Substitutions in a nanobody against a DUF397 domain-containing protein

The target is a DUF397 domain-containing protein from Nonomuraea.

Target sequence: MNLDDAAWRKATASGDNGQCVEVATNLPGIVAVRDSKDPDGPALVFTDEEWAGFLDGDGPGMNVATDLAGMVSLRKSGNPDGPALTFTDGEWVAFWDGVDKHEFDV

Starting template, a nanobody, with both chains numbered sequentially as shown: QVQLVESVGGLVQPGDSLRLSCAASGPHFSILSIAWFRQVPGKEREFVSHIKYDGSTNYADSVEGRFTISRDSAKRTVYLQMNTLAPEDTAAYYCAASLTFGKRYTRPSYYQSWGQGTLVTVSS

Structure prediction before any mutation:
């Protein structure tokens, strides 16, 4: 998947500083998610349907868990050996504040 | 790796009150959404109440006005205060936790972690 044209955005609650969940919704038919701390690292790519389900809290395409360091871990369901993104509690809460404000709807 | 343990339930009379607790261990307590569900044998689990990390609450219509969910961050515990209990409230009560947030909090699939359940019996 070519993400060169992705327009990465973060929730307004994340402010100007720090580490955050970044989301691109500008590419047709997909939503991409990355860790702003690792812009050259992996991105998770979801269909619009998978993304809408995830934002409703009914997302079979995503797996949310706790990693060994106590961070929030996000990866695609059905790809347990695939890349995972990791976030602090603060980063995760800021992202969901943005979801509540409909900042990442497709 | 969040673990949830419910308090012991009980046998009570109609009109009585009972308070259940759900103690959480592991990371993320401050950002968990926690809910109570209940189940009568032979039926699906039914949503009772939900408290989001920011303190906002939601209730099933059948319990609104009688039940109150609350959170004590220092004790890492969520409570369900059940007032004016009636025989139809007899069920196994489960607490559940989720790191995801959204509109579908009444669905069991929304939650990644579950307690073992505790029985509440309201005699006739």
């Amino acid at each position: 998947m070519n993400l060169d044209d992705a327009a990465w955005r973060k929730a307004t609650a994340s402010g100007d500083n720090g580490q955050c969940v970044e989301v691109a919704t500008n590419l047709p038919g997909i939503v991409a998610v990355r860790d702003s701390k690792d812009p050259d690292g992996p991105a998770l790519v979801f269909t619009d349907e998978e993304w809408a389900g995830f934002l409703d809290g009914d997302g079979p395409g995503m797996n949310v868990a706790t990693d060994l360091a106590g961070m929030v871990s996000l990866r695609k369901s059905g790809n347990p050996d695939g890349p995972a993104l990791t976030f602090t509690d603060g980063e995760w809460v800021a992202f969901w504040d943005g979801v509540d404000k409909h900042e990442f709807d497709v | 790796q969040v673990q949830l343990v419910e308090s012991v339930g009980g046998l009570v009379q109609p009109g009585d009150s009972l308070r259940l607790s759900c103690a959480a261990s592991g990371p993320h307590f401050s950002i968990l959404s926690i809910a109570w569900f209940r189940q009568v044998p032979g039926k699906e689990r039914e949503f009772v109440s939900h408290i989001k990390y920011d303190g906002s609450t939601n209730y099933a219509d059948s319990v609104e006005g009688r039940f109150t969910i609350s959170r004590d961050s220092a004790k890492r515990t969520v409570y369900l205060q059940m007032n004016t209990l009636a025989p139809e409230d007899t069920a196994a009560y489960y607490c559940a936790a989720s790191l995801t947030f959204g509109k579908r909090y009444t669905r069991p699939s929304y939650y990644q972690s579950w307690g073992q359940g505790t029985l509440v019996t309201v005699s006739s």

The structures here are computed models, and the verdicts on binding are drawn from those models, not from any measurement.

Trial 1. Phe101→Val and binding to the target. Predicted direction: downward. The template stays as it is. Position 101 is in CDR3, where the binder's Phe101 lies against two tryptophans on a target helix, Trp92 and Trp96. Val101 keeps Trp96 but loses Trp92. A likely reason is size: valine is smaller than phenylalanine, has no aromatic ring, and covers less of this greasy surface.

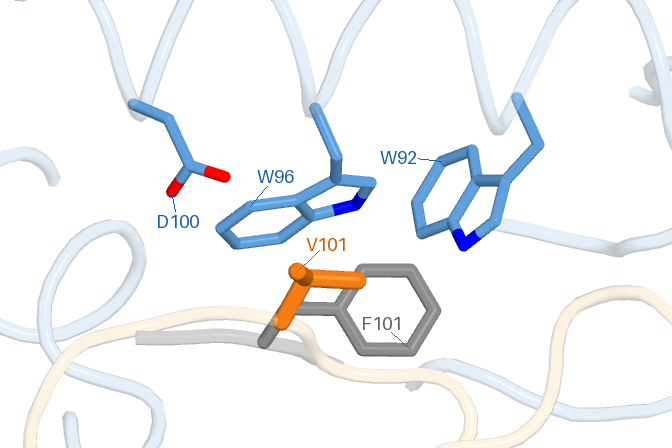
Close-up of Phe101→Val near target residues Trp92, Trp96 and Asp100, with the old side chain in gray, the new one in orange and the target in blue. Only one of the repeated predictions is pictured each time, with dashes for its possible hydrogen bonds; the text goes by what most predictions agree on, which may be fewer bonds.

Trial 2. Upon Phe101→Gln together with Tyr110→Thr, the complex with the target is predicted to form about as readily, and the template is kept. Gln101, like valine before it, holds Trp96 and gives up Trp92. Thr110, also in CDR3, only grazes the target's Gly57 and Asp58, where Tyr110 had rested firmly on Gly57. Elsewhere, the binder's Leu99 picks up Ala65, and Thr100 trades Val64 for Gly57, adding a side-chain hydrogen bond to that glycine's backbone. Those gains may offset the losses, but the pair cannot be separated.

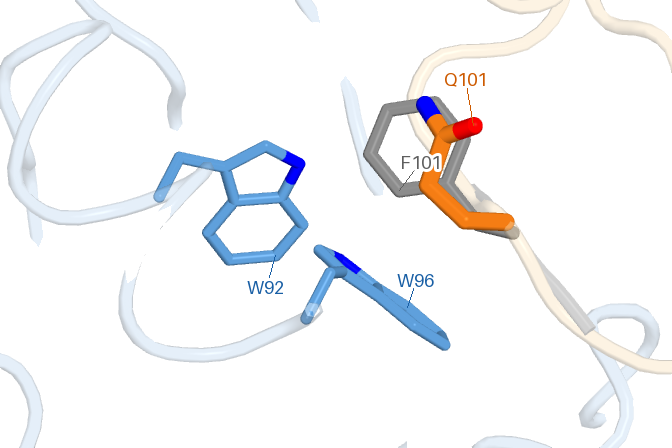
Close-up of Phe101→Gln, with target residues Trp92 and Trp96.

Trial 3. When His28→Ser is introduced into the template, predicted binding is left essentially unchanged, so histidine stays. His28, in CDR1, has a wide set of contacts: hydrogen bonds to Thr66, Asp89 and the backbone of Gly70, and packing that also reaches Met71 and Val72. Ser28 keeps only the hydrogen bond to Asp89. Serine is small but still polar, so that one bond may be the part that matters most, with the rest adding little.

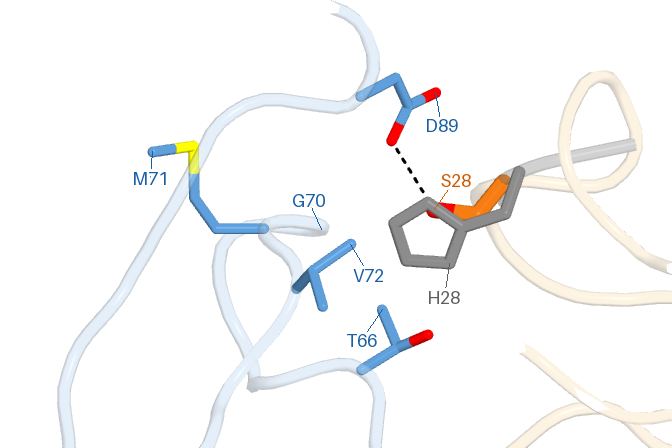
Close-up of His28→Ser, with target residues Thr66, Gly70, Met71, Val72 and Asp89.

Trial 4. Once Ser30→Ala and Gly102→Pro are introduced, the binder becomes, by prediction, neither a tighter nor a weaker one. Neither change is carried forward. Residue 30, in CDR1, goes from a faint touch on Asp89 to no steady contact. Residue 102, in CDR3, goes from light touches around Trp96 and the Leu55 to Gly57 stretch to firm packing on Gly57. The binder's Arg104 gains a salt bridge with Asp58, while Pro27 loses Gly70. The small gains and losses may simply balance.

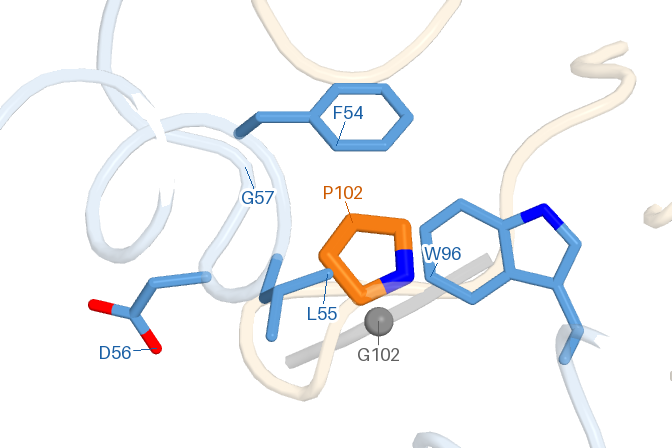
Close-up of Gly102→Pro, with target residues Phe54, Leu55, Asp56, Gly57 and Trp96.

Trial 5. Carrying Ile31→Met, the binder is probably a weaker binder than the template, which therefore keeps isoleucine. Ile31, in CDR1, sits against Asp89 and Val93 on the target. The model cannot place Met31 with any confidence, and neither contact can be counted on. Methionine is longer and more flexible, so it may settle less readily in this spot.

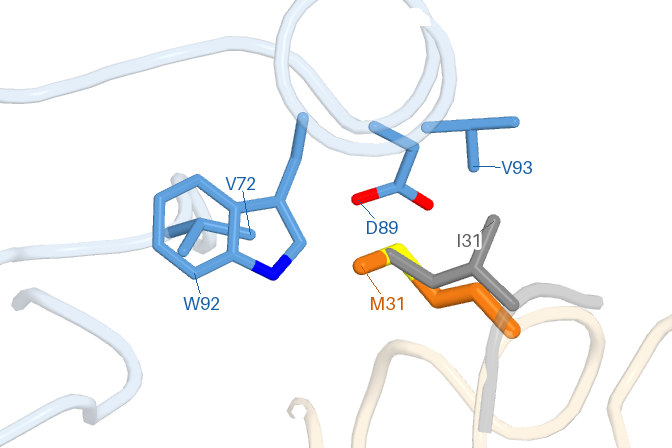
Close-up of Ile31→Met, with target residues Val72, Asp89, Trp92 and Val93.

Trial 6. Thr100→Trp with Thr106→Asp, and binding to the target. Predicted direction: upward. Both substitutions enter the template. In CDR3, Thr100 had packed on Val64 and Trp96; Trp100 packs on Val64 and Gly57. Residue 106 has no steady contact before or after. Arg104 now forms a salt bridge with Asp58, and Pro27 lets go of Thr66. The large aromatic surface of tryptophan is a plausible source of the gain, though the pair was never split.

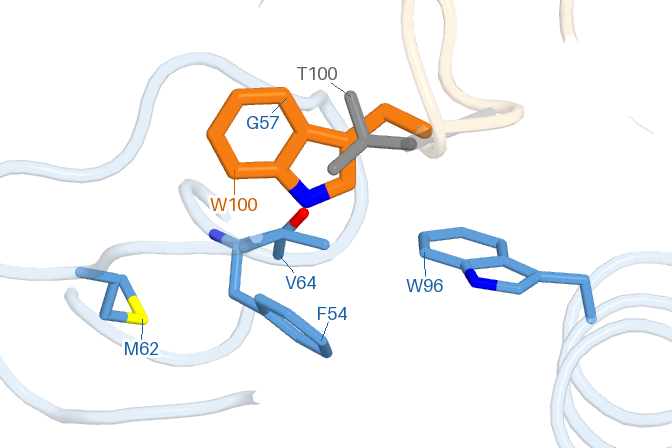
Close-up of Thr100→Trp, with target residues Phe54, Gly57, Met62, Val64 and Trp96.

Trial 7. Upon Arg104→Thr, the complex is predicted to form about as readily as with the template, and arginine is retained. Arg104, in CDR3, has a salt bridge with the target's Asp58, packs on Asp56 and Asp58, and bonds to Asp56 backbone to backbone. Thr104 has no charge and loses the salt bridge, but it keeps the packing and the backbone bond, and its side chain adds a hydrogen bond to the backbone of Asp56. What it keeps and adds may make up for the missing charge.

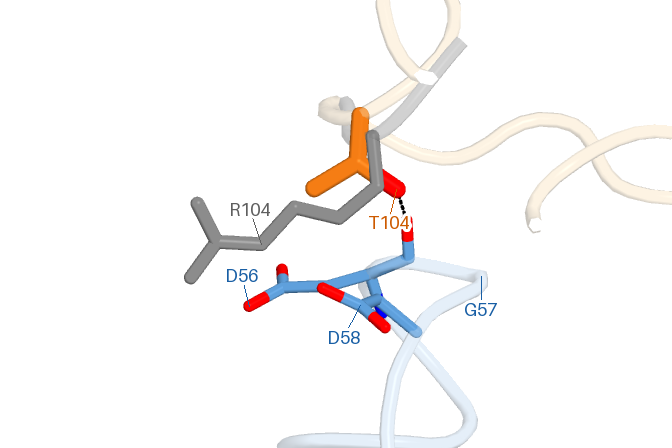
Close-up of Arg104→Thr, with target residues Asp56, Gly57 and Asp58.

Trial 8. When Ile31→Leu and Arg104→Lys are introduced into the template, predicted binding is weakened, and both are dropped. Leu31 keeps Asp89 and Trp92 but loses Val93, a contact that Met31 also failed to hold. Lys104 keeps its backbone bond to Asp56 but loses Asp58 altogether. His28 and Leu99 each come away from Val72. Since Thr104 did without the salt bridge at no predicted cost, position 31 is the likelier culprit, but this pair doesn't prove it.

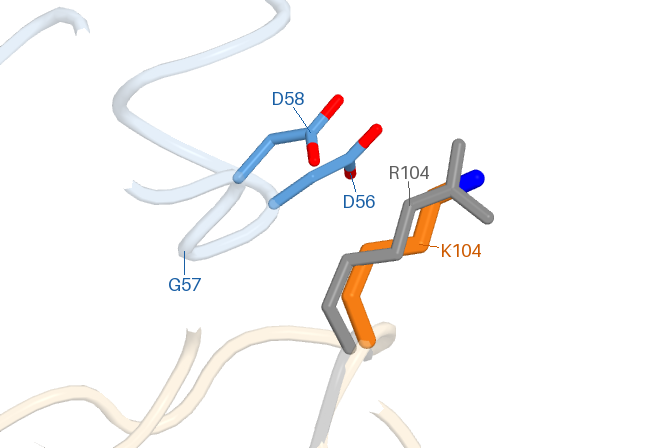
Close-up of Arg104→Lys, with target residues Asp56, Gly57 and Asp58.

Trial 9. Once Tyr53→His and Leu99→Ile are introduced, the binder becomes, by prediction, a weaker one, and the template is unchanged. Tyr53, in CDR2, packs on Val93; His53 only brushes it. Leu99, in CDR3, nestles against Val64, Ala65 and Val72 on the target's strands. Ile99 holds on to Val72 alone, although the backbone bond to Trp92 survives. Less greasy contact is a reasonable explanation, with the blame unassigned between the two.

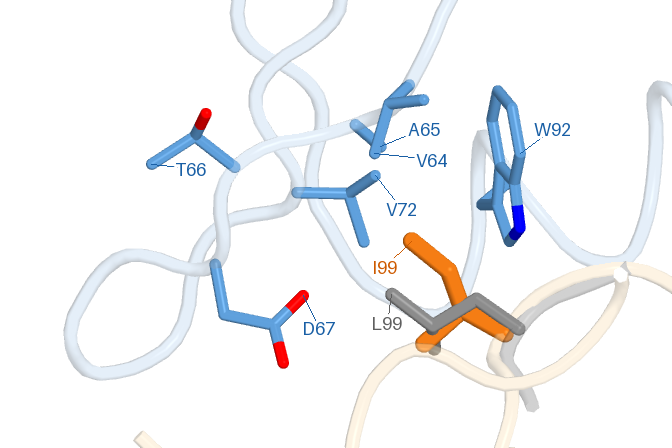
Close-up of Leu99→Ile, with target residues Val64, Ala65, Thr66, Asp67, Val72 and Trp92.

Trial 10. Carrying Lys103→Tyr, the binder is probably a weaker binder than the template, so lysine stays. The contacts say little about why: residue 103, in CDR3, grazes Asp56 before and after, and Pro27 even regains Thr66. One possibility is charge, since tyrosine lacks the positive charge that lysine brings to a neighborhood containing acidic Asp56.

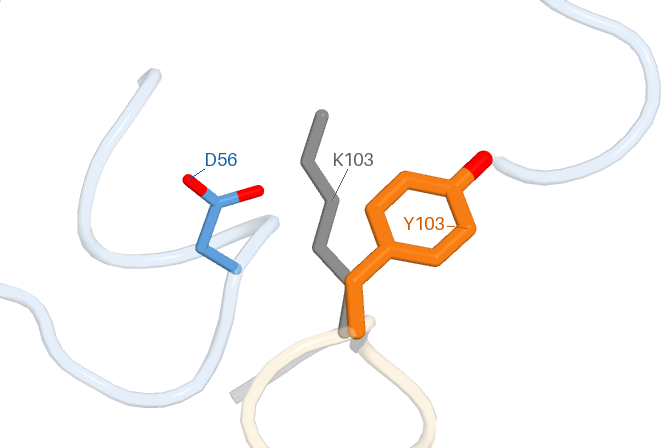
Close-up of Lys103→Tyr, with target residue Asp56.

Trial 11. Tyr53→Val and binding to the target. Predicted direction: none. Tyrosine remains in the template. Tyr53 packs on Val93, and the smaller Val53 reaches nothing steadily. That the loss costs nothing visible suggests this CDR2 contact contributes little.

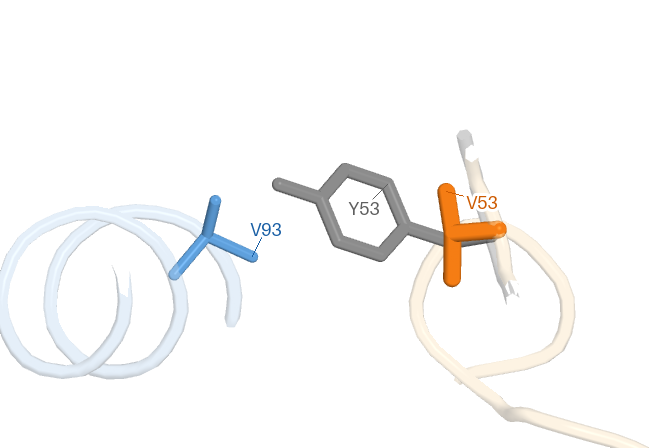
Close-up of Tyr53→Val, with target residue Val93.

Trial 12. Upon Tyr53→Val together with Gln112→Asn, the complex is predicted to form less readily, and neither is adopted. Val53 again has no steady contact. In CDR3, Gln112 merely grazes Val64, while the side chain of Asn112 hydrogen-bonds to that residue's backbone. Arg104, meanwhile, loses both its packing and its salt bridge with Asp58. Val53 alone was neutral, so the drop points to Asn112, or to the combination. The new hydrogen bond doesn't explain it.

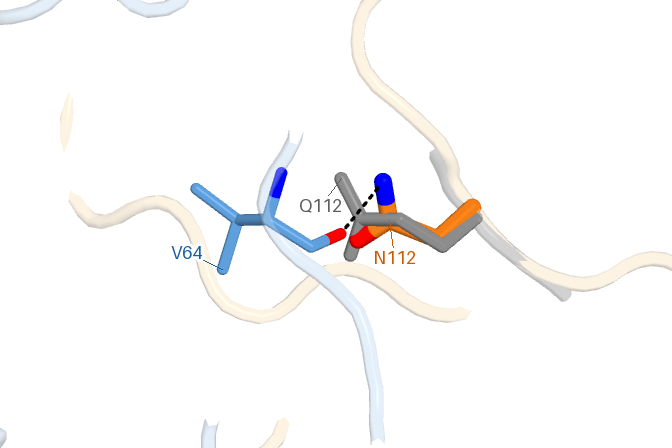
Close-up of Gln112→Asn, with target residue Val64.

Trial 13. When Ile34→Met and Phe101→Leu are introduced into the template, predicted binding is improved, and both are carried forward. Residue 34, in CDR1, has no steady target contact either way. Leu101 keeps Trp96 and exchanges Trp92 for Val93. Around it, Trp100 gains packing on Trp92 and a side-chain hydrogen bond to the backbone of Gly57, and Pro27 gains Thr66, while Arg104 loses its salt bridge with Asp58. Leucine is still greasy and larger than valine, which may suit this helix, but Met34 could share the credit.

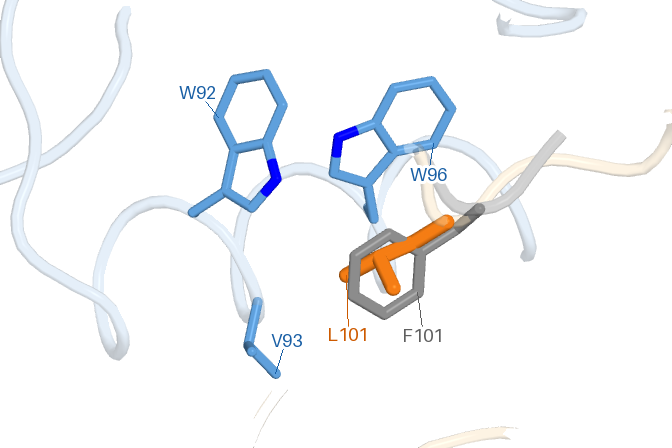
Close-up of Phe101→Leu, with target residues Trp92, Val93 and Trp96.

Trial 14. Once Leu99→Ile and Leu101→Lys are introduced, the binder becomes, by prediction, a much weaker one. The template keeps both leucines. Ile99 does fairly well, holding Val64, Val72 and the backbone bond to Trp92, and swapping Ala65 for Thr66. Lys101 keeps Trp96 but loses Val93. His28 loses its hydrogen bond to Thr66. The likeliest cost is a charged side chain placed against a greasy surface, though the two changes came together.

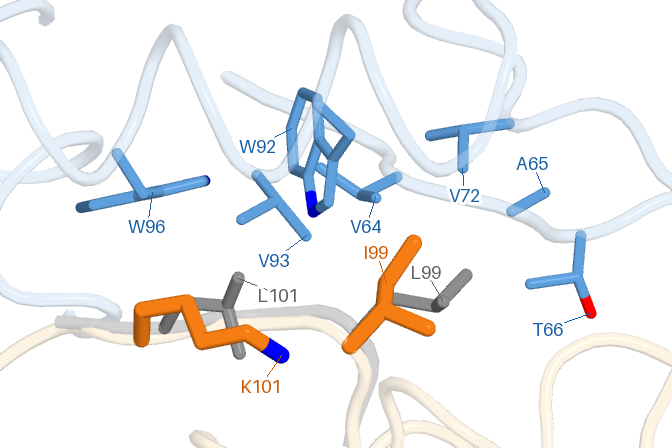
Close-up of Leu99→Ile and Leu101→Lys, with target residues Val64, Ala65, Thr66, Val72, Trp92, Val93 and Trp96.

Trial 15. Carrying Tyr110→Leu, the binder is probably a stronger binder than the template, and leucine is adopted. Both side chains pack on Gly57, so the direct contact hardly changes. The neighbors do: the side-chain hydrogen bond of Trp100 moves from the backbone of Gly57 to that of Phe54, and its ring gains Asp56 while leaving Met62 and Trp92. Pro27 gains Gly70. Leucine is smaller than tyrosine and wholly nonpolar, which may let Trp100 settle better.

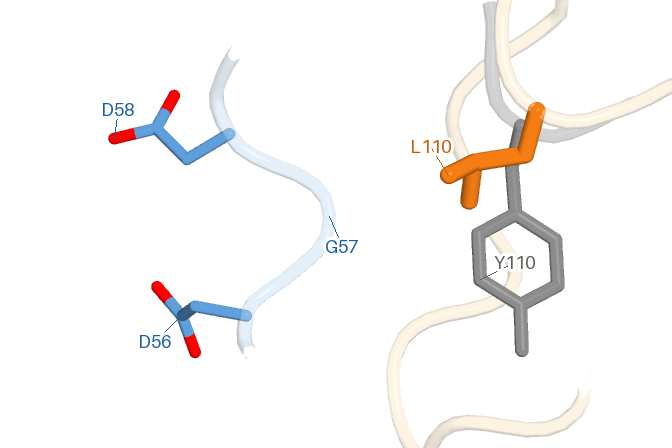
Close-up of Tyr110→Leu, with target residues Asp56, Gly57 and Asp58.

Trial 16. Trp100→Pro with Arg104→Lys, and binding to the target. Predicted direction: steeply downward. The template is unchanged. Trp100 packs on Phe54, Asp56, Gly57 and Trp96. Pro100 touches only Trp92 and Trp96, with backbone hydrogen bonds to both, and Leu99 loses its own backbone bond to Trp92. Lys104 keeps the salt bridge with Asp58. The loss of tryptophan's broad aromatic surface is therefore the likelier cause, though not an isolated one.

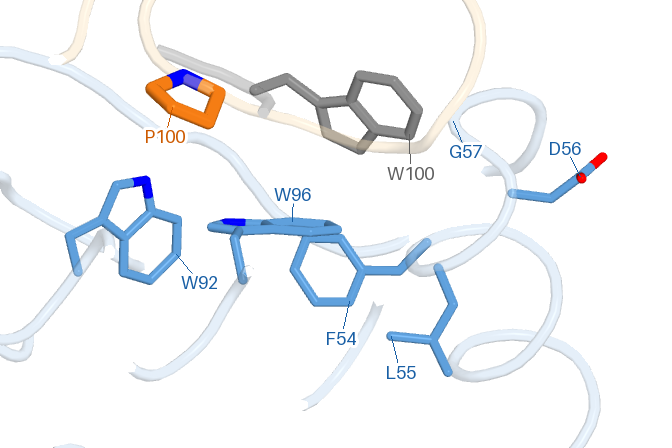
Close-up of Trp100→Pro, with target residues Phe54, Leu55, Asp56, Gly57, Trp92 and Trp96.

Trial 17. Upon Leu99→Gly together with Arg107→Asn, the complex is predicted to form far less readily, and neither is kept. Gly99 retains the backbone bond to Trp92 but, having no side chain, loses Val64, Ala65 and Val72. Asn107, in CDR3, replaces a salt bridge with Asp58 by a side-chain hydrogen bond to the backbone of Gly57. An emptied greasy contact and a lost charge pair could each hurt.

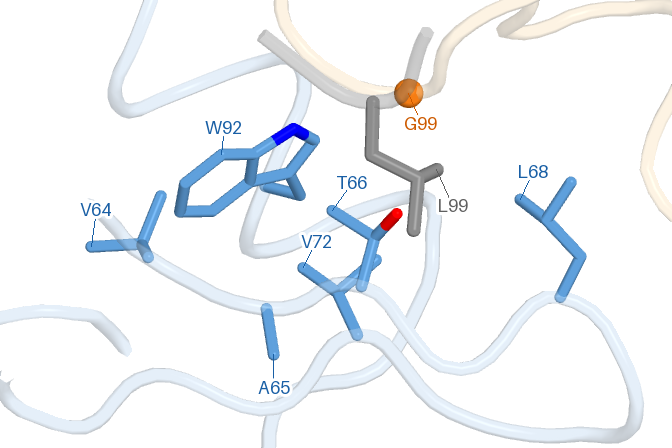
Close-up of Leu99→Gly, with target residues Val64, Ala65, Thr66, Leu68, Val72 and Trp92.

Trial 18. When Tyr53→Leu and Gly102→Leu are introduced into the template, predicted binding is greatly weakened, and both are rejected. Leu53 still packs on Val93. Leu102 gains Leu55, Gly57 and Trp96, where glycine barely met Trp96. Yet Trp100 loses Asp56, His28 loses its packing on Asp89, and Pro27 loses Gly70. The added bulk at 102 may disturb its neighbors, which would make the extra contact a poor bargain.

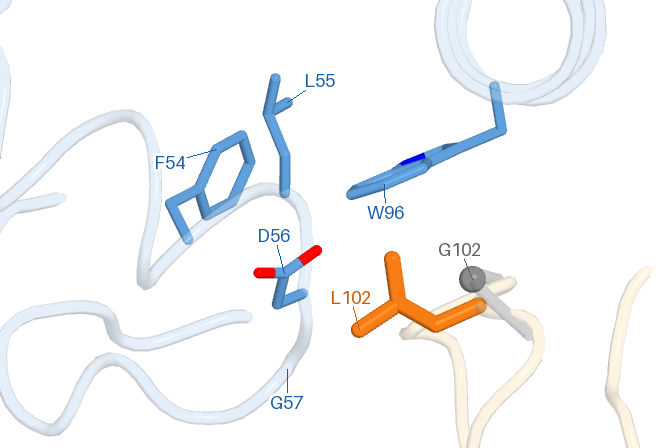
Close-up of Gly102→Leu, with target residues Phe54, Leu55, Asp56, Gly57 and Trp96.

The best design overall is the template as it stood after trial 15, with Ile34→Met, Thr100→Trp, Phe101→Leu, Thr106→Asp and Tyr110→Leu. It is predicted to bind far better than the start, through an interface modelled with moderate confidence.

Final sequence: QVQLVESVGGLVQPGDSLRLSCAASGPHFSILSMAWFRQVPGKEREFVSHIKYDGSTNYADSVEGRFTISRDSAKRTVYLQMNTLAPEDTAAYYCAASLWLGKRYDRPSLYQSWGQGTLVTVSS

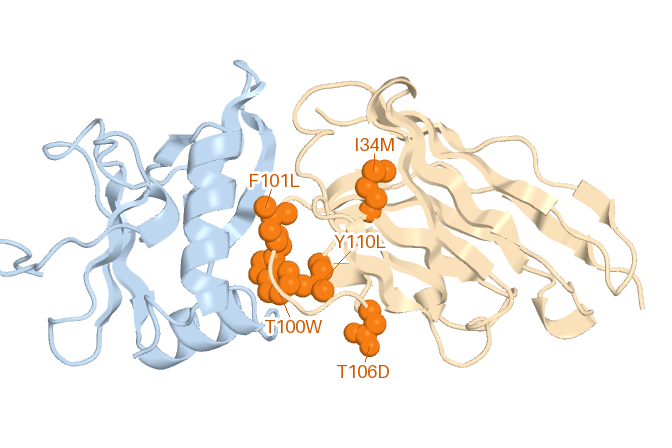
The whole final complex, with the target in pale blue, the binder in pale orange and the side chains that differ from the start as orange spheres.

So what does this target want from a binder? The predictions favor a greasy CDR3 centered on residues 99 to 101. At 99, leucine fills a spot between Val64, Ala65 and Val72; isoleucine and glycine appear only in losing pairs. At 100, a large aromatic side chain, tryptophan, is favored beside Phe54 and Gly57. At 101, leucine suits the Trp92, Val93 and Trp96 face, valine looks too small, and lysine is best avoided. Leucine at 110 is the one gain that a single substitution isolates.

In CDR1, isoleucine at 31 is worth keeping, since neither methionine nor a pair containing leucine matched it. Near the acidic Asp56, Asp58 and Asp100, positive charge is a sensible default: replacing Lys103 was costly, and replacing Arg107 was part of a steep loss. Arg104 is more forgiving, as threonine served equally well.

Positions 28 and 53 tolerated serine and valine, at least in the templates where they were tried. The predictions advise against leucine at 102 and asparagine at 112, even though both add contacts. More contact, on this target, is not by itself a better predicted binder.